# Nanobody design against an AsnC family regulator

The target was a bacterial transcriptional regulator of the AsnC family, possibly a single domain of it. The site considered here comprised one face of a helix, a neighboring strand and the loop that follows it.

Target sequence: MATAMVLVTADPGKDRKVAQELKKIKGIEGVCLVSGLYDVVATVRGGSAEDILGTVYDKIRALPGVRGSHTMFCLEV

Starting nanobody: QVQLQESGGGLVQAGGSLRLSCAVSGSVLLIVRMDWYRQAPGKQRELVASLTYRGRTIYADSVKGRFTITRDNAKNTVYLQMNSLKPEDTAVYYCHADIVADIYNPDGDDYWGQGTQVTVSS

Predicted starting complex, target first:
């Protein structure tokens, strides 16, 4: 089981729509609208790092209104 | 270190077939996309075929119906089956991939092979 924080930038005016659509994707847990350089932060879980990257490249970046994303894998302590 | 190595090029008569292979070696976490490009002398490099992580394919109009891109995930190898070859298919064929090698650079990088010559005689 792997976890990542995915930082998402959205097209102008699309941040709330993107956040709502992110909640529908399998493997996505917490979704927050945020201030700063990014618009939305999602917690993504999967069976492996490859599964999480698959979700990012196939689902998250494919959403209408997503301009880009950056993935930060969580290392457990 | 990630490396791409093409093979399967050569000389073939018009109407013939060739199968190109591109093997990916080194540490690979995810292959985001694999592509074949070609470049004839004096011309710009052009996309021939593309295969995404989830299996979507894209082909140049000039090769649709004649070329097929496939992938063997167990071998990290992509293939280009080229049927009904024409003299205008003569070019150096390059493998390209967008690869995430590890979790420390999860946005990935672009990698290129050295190229393999395909020559189609009339």
């Amino acid at each position: 089981m792997a976890t990542a924080m995915v930082l998402v930038t959205a097209d102008p005016g699309k941040d709330r729509k993107v956040a709502q659509e992110l909640k529908k994707i399998k493997g996505i847990e917490g979704v927050c609208l945020v201030s700063g350089l990014y618009d939305v932060v999602a917690t993504v879980r999967g069976g492996s790092a490859e599964d999480i990257l698959g979700t990012v490249y196939d689902k998250i970046r494919a959403l209408p209104g997503v301009r880009g994303s950056h993935t930060m894998f969580c290392l457990e302590v | 270190q990630v490396q791409l190595q093409e093979s399967g090029g050569g000389l073939v008569q018009a109407g013939g077939s060739l199968r190109l292979s591109c093997a990916v070696s080194g540490s690979v976490l995810l292959i985001v996309r694999m592509d074949w490009y070609r470049q004839a002398p004096g011309k710009q490099r052009e996309l021939v075929a593309s295969l995404t992580y989830r299996g979507r394919t894209i082909y140049a109009d000039s090769v649709k119906g004649r070329f097929t891109i496939t992938r063997d995930n167990a071998k990290n190898t992509v293939y280009l089956q080229m049927n009904s070859l024409k003299p205008e298919d003569t070019a150096v064929y390059y493998c390209h991939a967008d690869i995430v090698a590890d979790i420390y650079n999860p946005d990935g990088d672009d990698y290129w092979g050295q190229g393999t010559q395909v020559t189609v005689s009339s």

All structures and effects on binding were computed, and none was tested by experiment. Positions were numbered sequentially along each chain, not by an antibody scheme. Every replacement was in the nanobody, and each mutant was compared with the parent sequence, the best design up to that point.

## The three CDR loops

The starting nanobody had no reliably modeled placement on the target. A mutant with R to N at position 54 in CDR2 and D to S at position 107 in CDR3 ranked worse. Both charges gave way to small polar groups, but the complex remained too uncertain for contacts to be assigned.

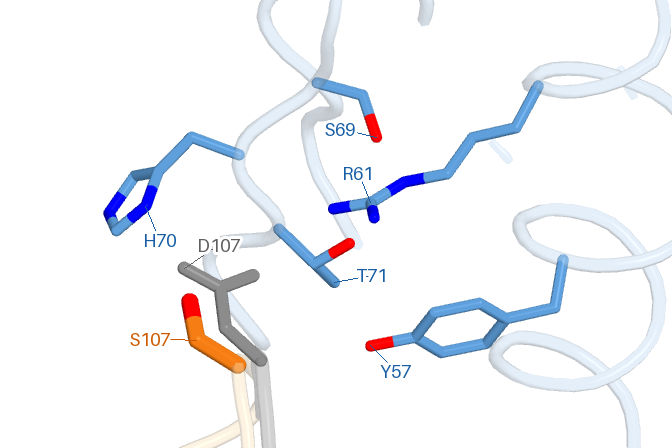
D to S at position 107 near target Y57, R61 and H70, with the old side chain gray, the new one orange and target residues blue. Dashes in these pictures mark polar contacts in a single prediction; the text follows the consensus of the predictions, so the two can differ.

P to R at position 106 and D to I at position 107 gave weaker predicted binding. They removed a rigid proline and made CDR3 more positive, without defining an interface.

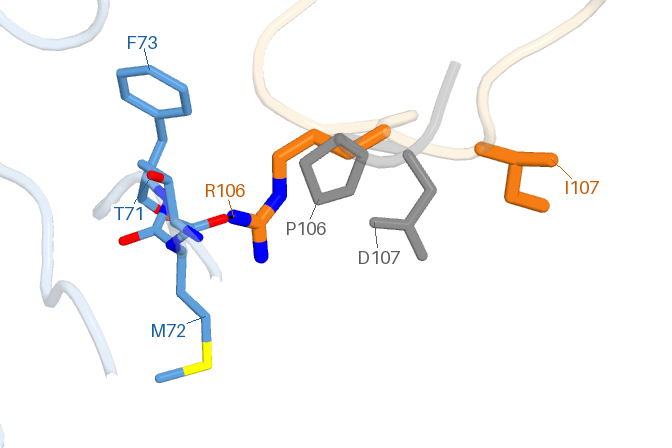
The replacements at 106 and 107 near target T71, M72 and F73, with the old binder overlaid on the new pose.

V to T at position 32 in CDR1, paired with D to R at position 107, ranked worse. Adding a hydroxyl to one loop and reversing a charge in the other left the placement unresolved.

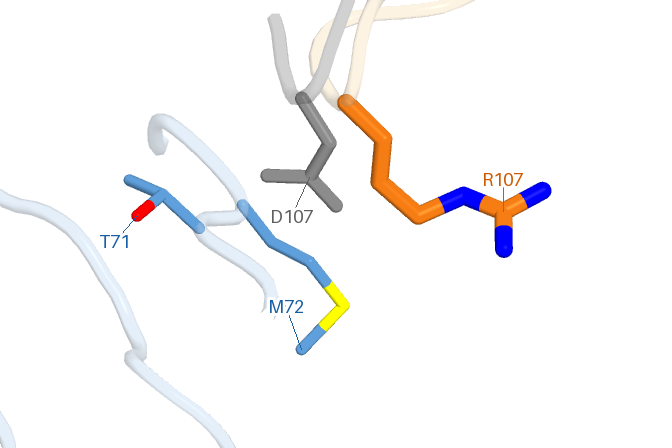
D to R at position 107 near target T71 and M72, with the old binder overlaid on the new pose.

The next mutant combined L to I at position 29, R to K at position 54, I to M at position 103 and P to L at position 106, and its predicted binding was weaker. These mostly conservative changes spanned all three loops and yielded no dependable contacts.

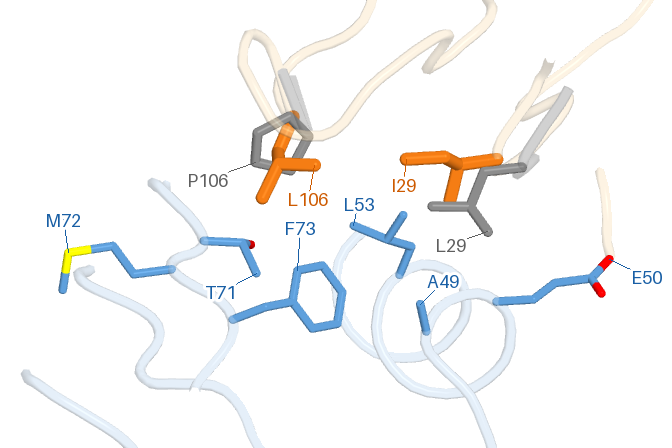
The replacements at 29 and 106 with target E50, L53, T71 and F73.

D to H at position 107, made alone, ranked worse. Imidazole thus did not improve on the carboxylate, although the uncertain model offered no reason.

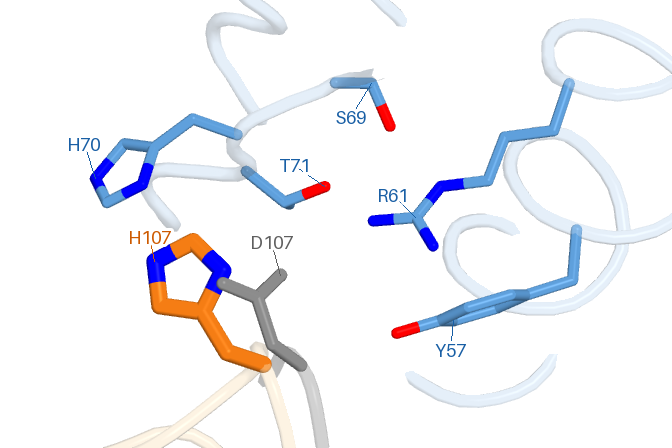
D to H at position 107 near target Y57, R61 and H70.

Replacing L to T at positions 29 and 30, R to K at position 54 and I to V at position 103 weakened predicted binding. The loops lost hydrophobic surface and still found no settled position.

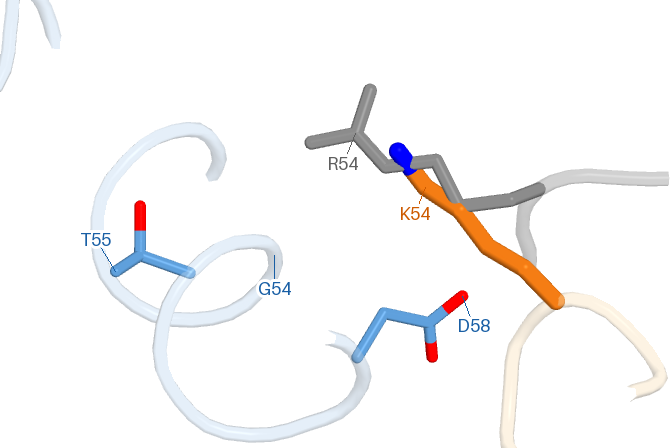
R to K at position 54 near target G54, T55 and D58.

R to K at position 54 with I to T at position 103 also ranked worse. This kept the positive charge in CDR2 and made CDR3 more polar, again without a credible complex.

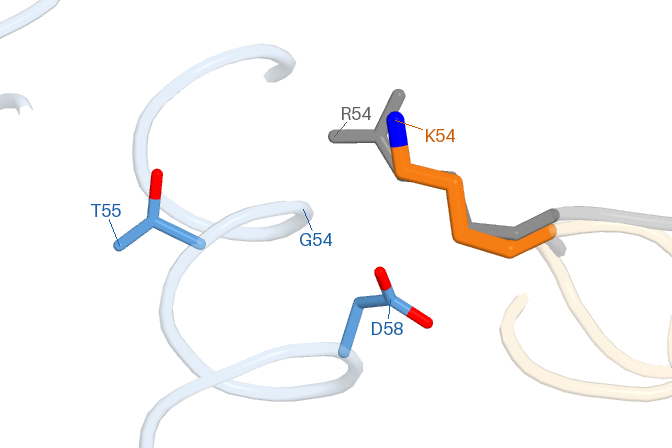
R to K at position 54 beside target G54, T55 and D58.

With V to G at position 100 and I to T at position 103, predicted binding was weaker. CDR3 gave up greasy side chains, but no contacts could be trusted to explain the result. The starting design remained the parent sequence.

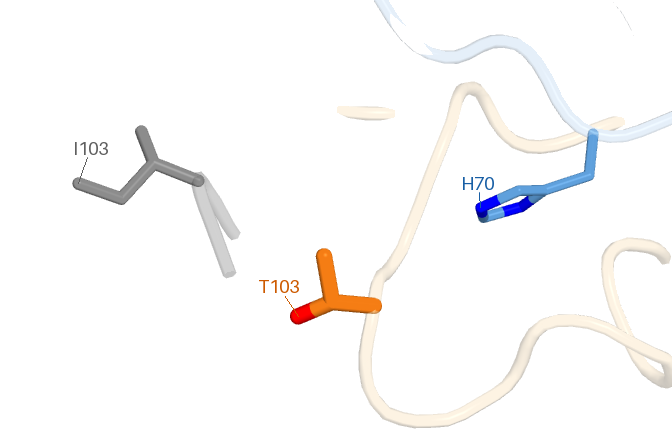
I to T at position 103 near target H70, with the old binder overlaid on the new pose.

## CDR1 and the target helix

L to F at position 30 with R to S at position 54 ranked better and became the parent sequence. A defined interface appeared, in which nanobody F30 lay against target E50, L53, G54 and Y57, while nanobody S54 grazed target D58. Glycine leaves room on a helix surface, and the flat ring plausibly filled the space over target G54. The two replacements were not tested separately, however.

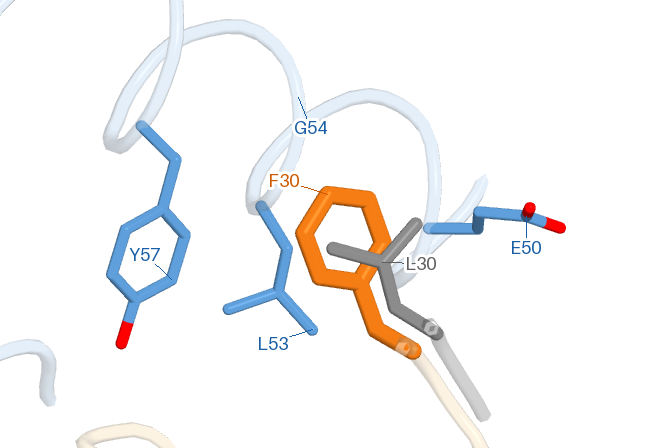
L to F at position 30 with target E50, L53, G54 and Y57.

L to I at position 29 and F to R at position 30 made predicted binding far weaker. In the parent sequence, L29 had touched target L53 and F30 had covered the adjoining helix surface. The mutant could no longer be placed reliably. A flexible, charged arginine probably suited this patch poorly, though the altered branching at 29 may have contributed.

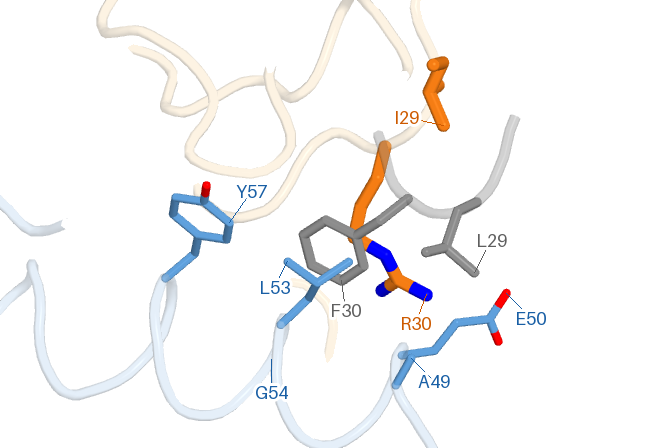
The replacements at 29 and 30 with target E50, L53, G54 and Y57.

## CDR3 along the strand and helix

I to V at position 103 with P to G at position 106 left the ranking essentially unchanged. Valine kept isoleucine's contact with target F73, and both it and nanobody Y104 reached target L75. Proline had rested on target T71 and F73 and made a backbone hydrogen bond to target Y57, whereas glycine only brushed the surface. Gains and losses may have canceled, and the parent sequence was retained.

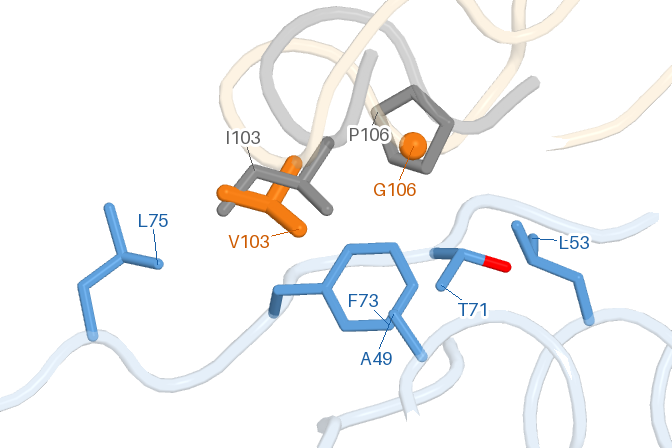
The replacements at 103 and 106 with target T71, F73 and L75.

V to A at position 32 and G to Y at position 108 strengthened predicted binding, and both were carried forward. Alanine preserved valine's contact with target Y57. Glycine had scarcely reached that residue, but tyrosine packed against it and target R61 and hydrogen-bonded to the backbone of target L53. A ring with a polar tip can serve both purposes, which may explain the gain.

The surrounding contacts shifted as well. Nanobody R33 gained a hydrogen bond to target Y57, while F30 lost its packing there and P106 and D107 lost their backbone bonds to it. Nanobody I103 and Y104 came against target L75.

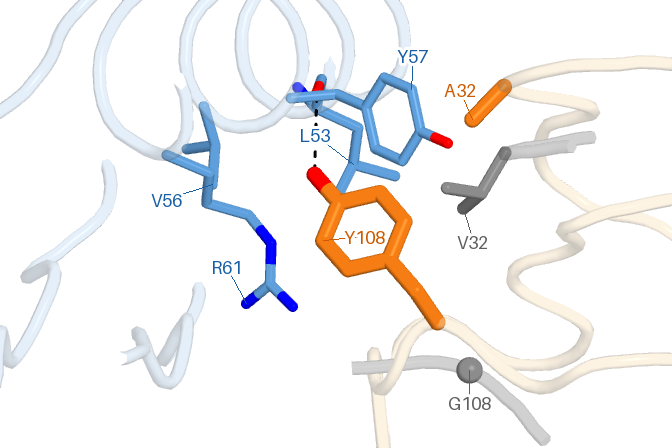
The replacements at 32 and 108 with target L53, V56, Y57 and R61.

D to T at position 98 ranked better and was kept. Aspartate had made only a glancing contact with target Y57, whereas threonine packed against it. A neutral, methyl-bearing side chain was probably easier to bury beside the ring than a carboxylate. The gain came despite lost hydrogen bonds from nanobody R33 to target Y57 and from nanobody D107 to target H70.

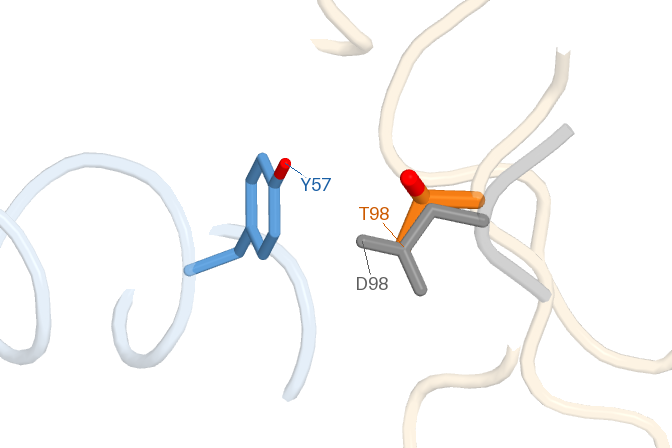
D to T at position 98 beside target Y57.

For F to L at position 30 with Y to A at position 108, predicted binding was far weaker. Leucine retained target L53 but lost E50 and G54. Alanine touched target Y57 and bonded to it through the backbone, but gave up tyrosine's hold on target L53, V56 and R61.

Nanobody R33 and T98 also left target Y57, and nanobody Y53 lost a hydrogen bond to target D51. New contacts from nanobody Y53 and S54 to target D58, and from V100 to target Y57, did not compensate. The aromatic rings appeared important, though their separate shares were unknown.

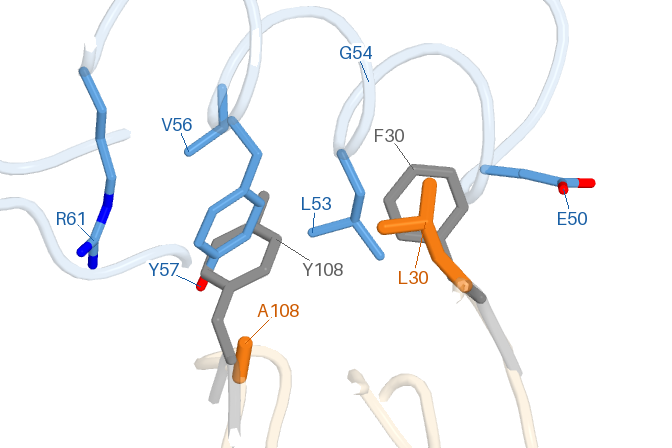
The replacements at 30 and 108 with target E50, L53, V56, Y57 and R61.

## CDR2 and the neighboring loops

T to R at position 52 ranked about the same and was set aside. Threonine had only skimmed target D58, whereas arginine formed a salt bridge with it and lay against target Y57. Nanobody S54 lost its hydrogen bond to D58, so one polar interaction may simply have displaced another.

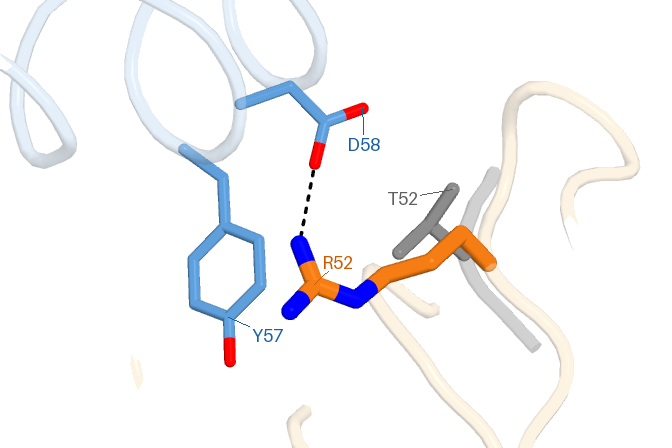
T to R at position 52 with target Y57 and D58.

R to Q at position 33, T to R at position 52, Y to S at position 53 and P to T at position 106 together ranked better, giving a new parent sequence. Nanobody Q33 kept arginine's packing on target Y57 and added a hydrogen bond. R52 again bridged to target D58, and S54 again lost its bond. Nanobody S53 gave up tyrosine's bond to target D51 and only lightly met the helix.

Nanobody T106 preserved proline's contacts with target T71 and F73 and hydrogen-bonded to the T71 backbone. Unlike proline, threonine can donate such bonds to a strand. Since R52 alone had made little difference, the gain presumably required at least one of its companions.

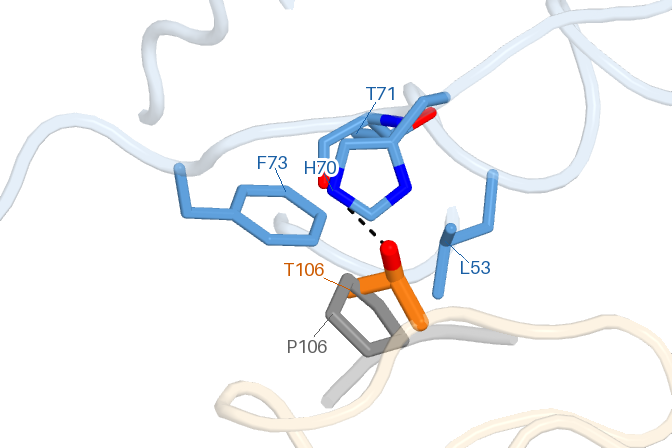
P to T at position 106 with target H70, T71 and F73.

## The CDR3 side chains

I to D at position 103 with Y to I at position 108 ranked far worse, and the pose became unreliable. Aspartate put a charge where isoleucine had met the ring of target F73. Isoleucine at 108 lacked the reach and hydroxyl of the tyrosine that had engaged target L53, V56, Y57 and R61. Either change could have undermined the interface.

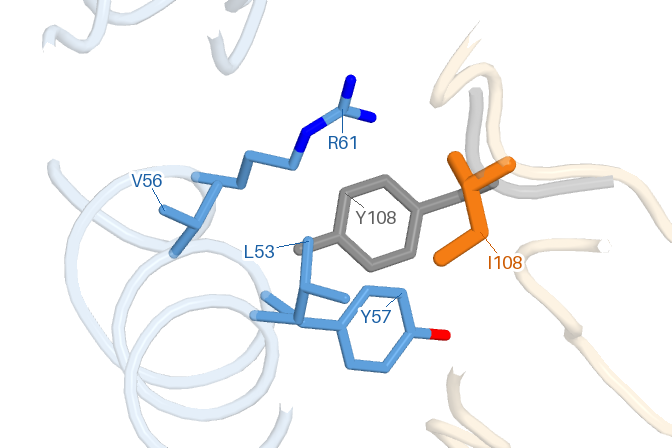
Y to I at position 108 near target L53, V56, Y57 and R61, with the mutant overlaid on the earlier pose.

A to L at position 101 gave stronger predicted binding and was kept. Neither side chain touched the target consistently, so the contacts did not explain the gain.

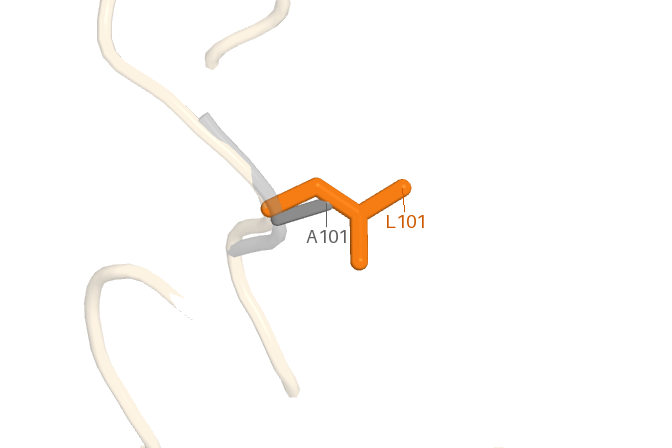
A to L at position 101, with no target residue close enough to draw.

## The interface as a whole

The mutant carrying L101 was the best design overall. It ranked far better than the starting nanobody and had a confidently modeled interface.

Final nanobody: QVQLQESGGGLVQAGGSLRLSCAVSGSVLFIAQMDWYRQAPGKQRELVASLRSSGRTIYADSVKGRFTITRDNAKNTVYLQMNSLKPEDTAVYYCHATIVLDIYNTDYDDYWGQGTQVTVSS

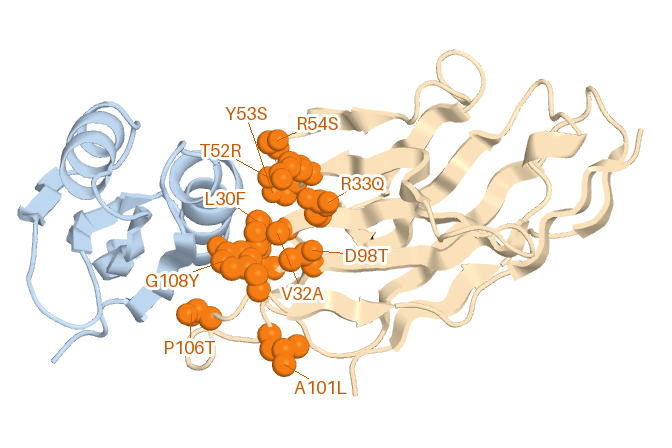
The final complex, with the target pale blue, the nanobody pale orange and side chains that differ from the start as orange spheres.

The predictions favored aromatic side chains on the target helix: nanobody F30 over target E50, L53 and G54, and nanobody Y108 against target V56, Y57 and R61, with a hydrogen bond to the L53 backbone. Hydrophobic nanobody L29 and V100 added cover on target L53. Target Y57 was ringed by small or neutral nanobody residues, A32, Q33 and T98, and of these only threonine was shown to help in isolation. Nanobody R52 paired with target D58 but brought no gain alone.

At the strand, the models favored a hydrophobic residue at nanobody position 103 against target F73, and threonine at 106 to pack there and bond to the T71 backbone. Leucine was preferred to alanine at 101 for reasons unknown. The changes to avoid, judging from combined replacements, were removing the rings at 30 and 108 and introducing charge at 30 or 103.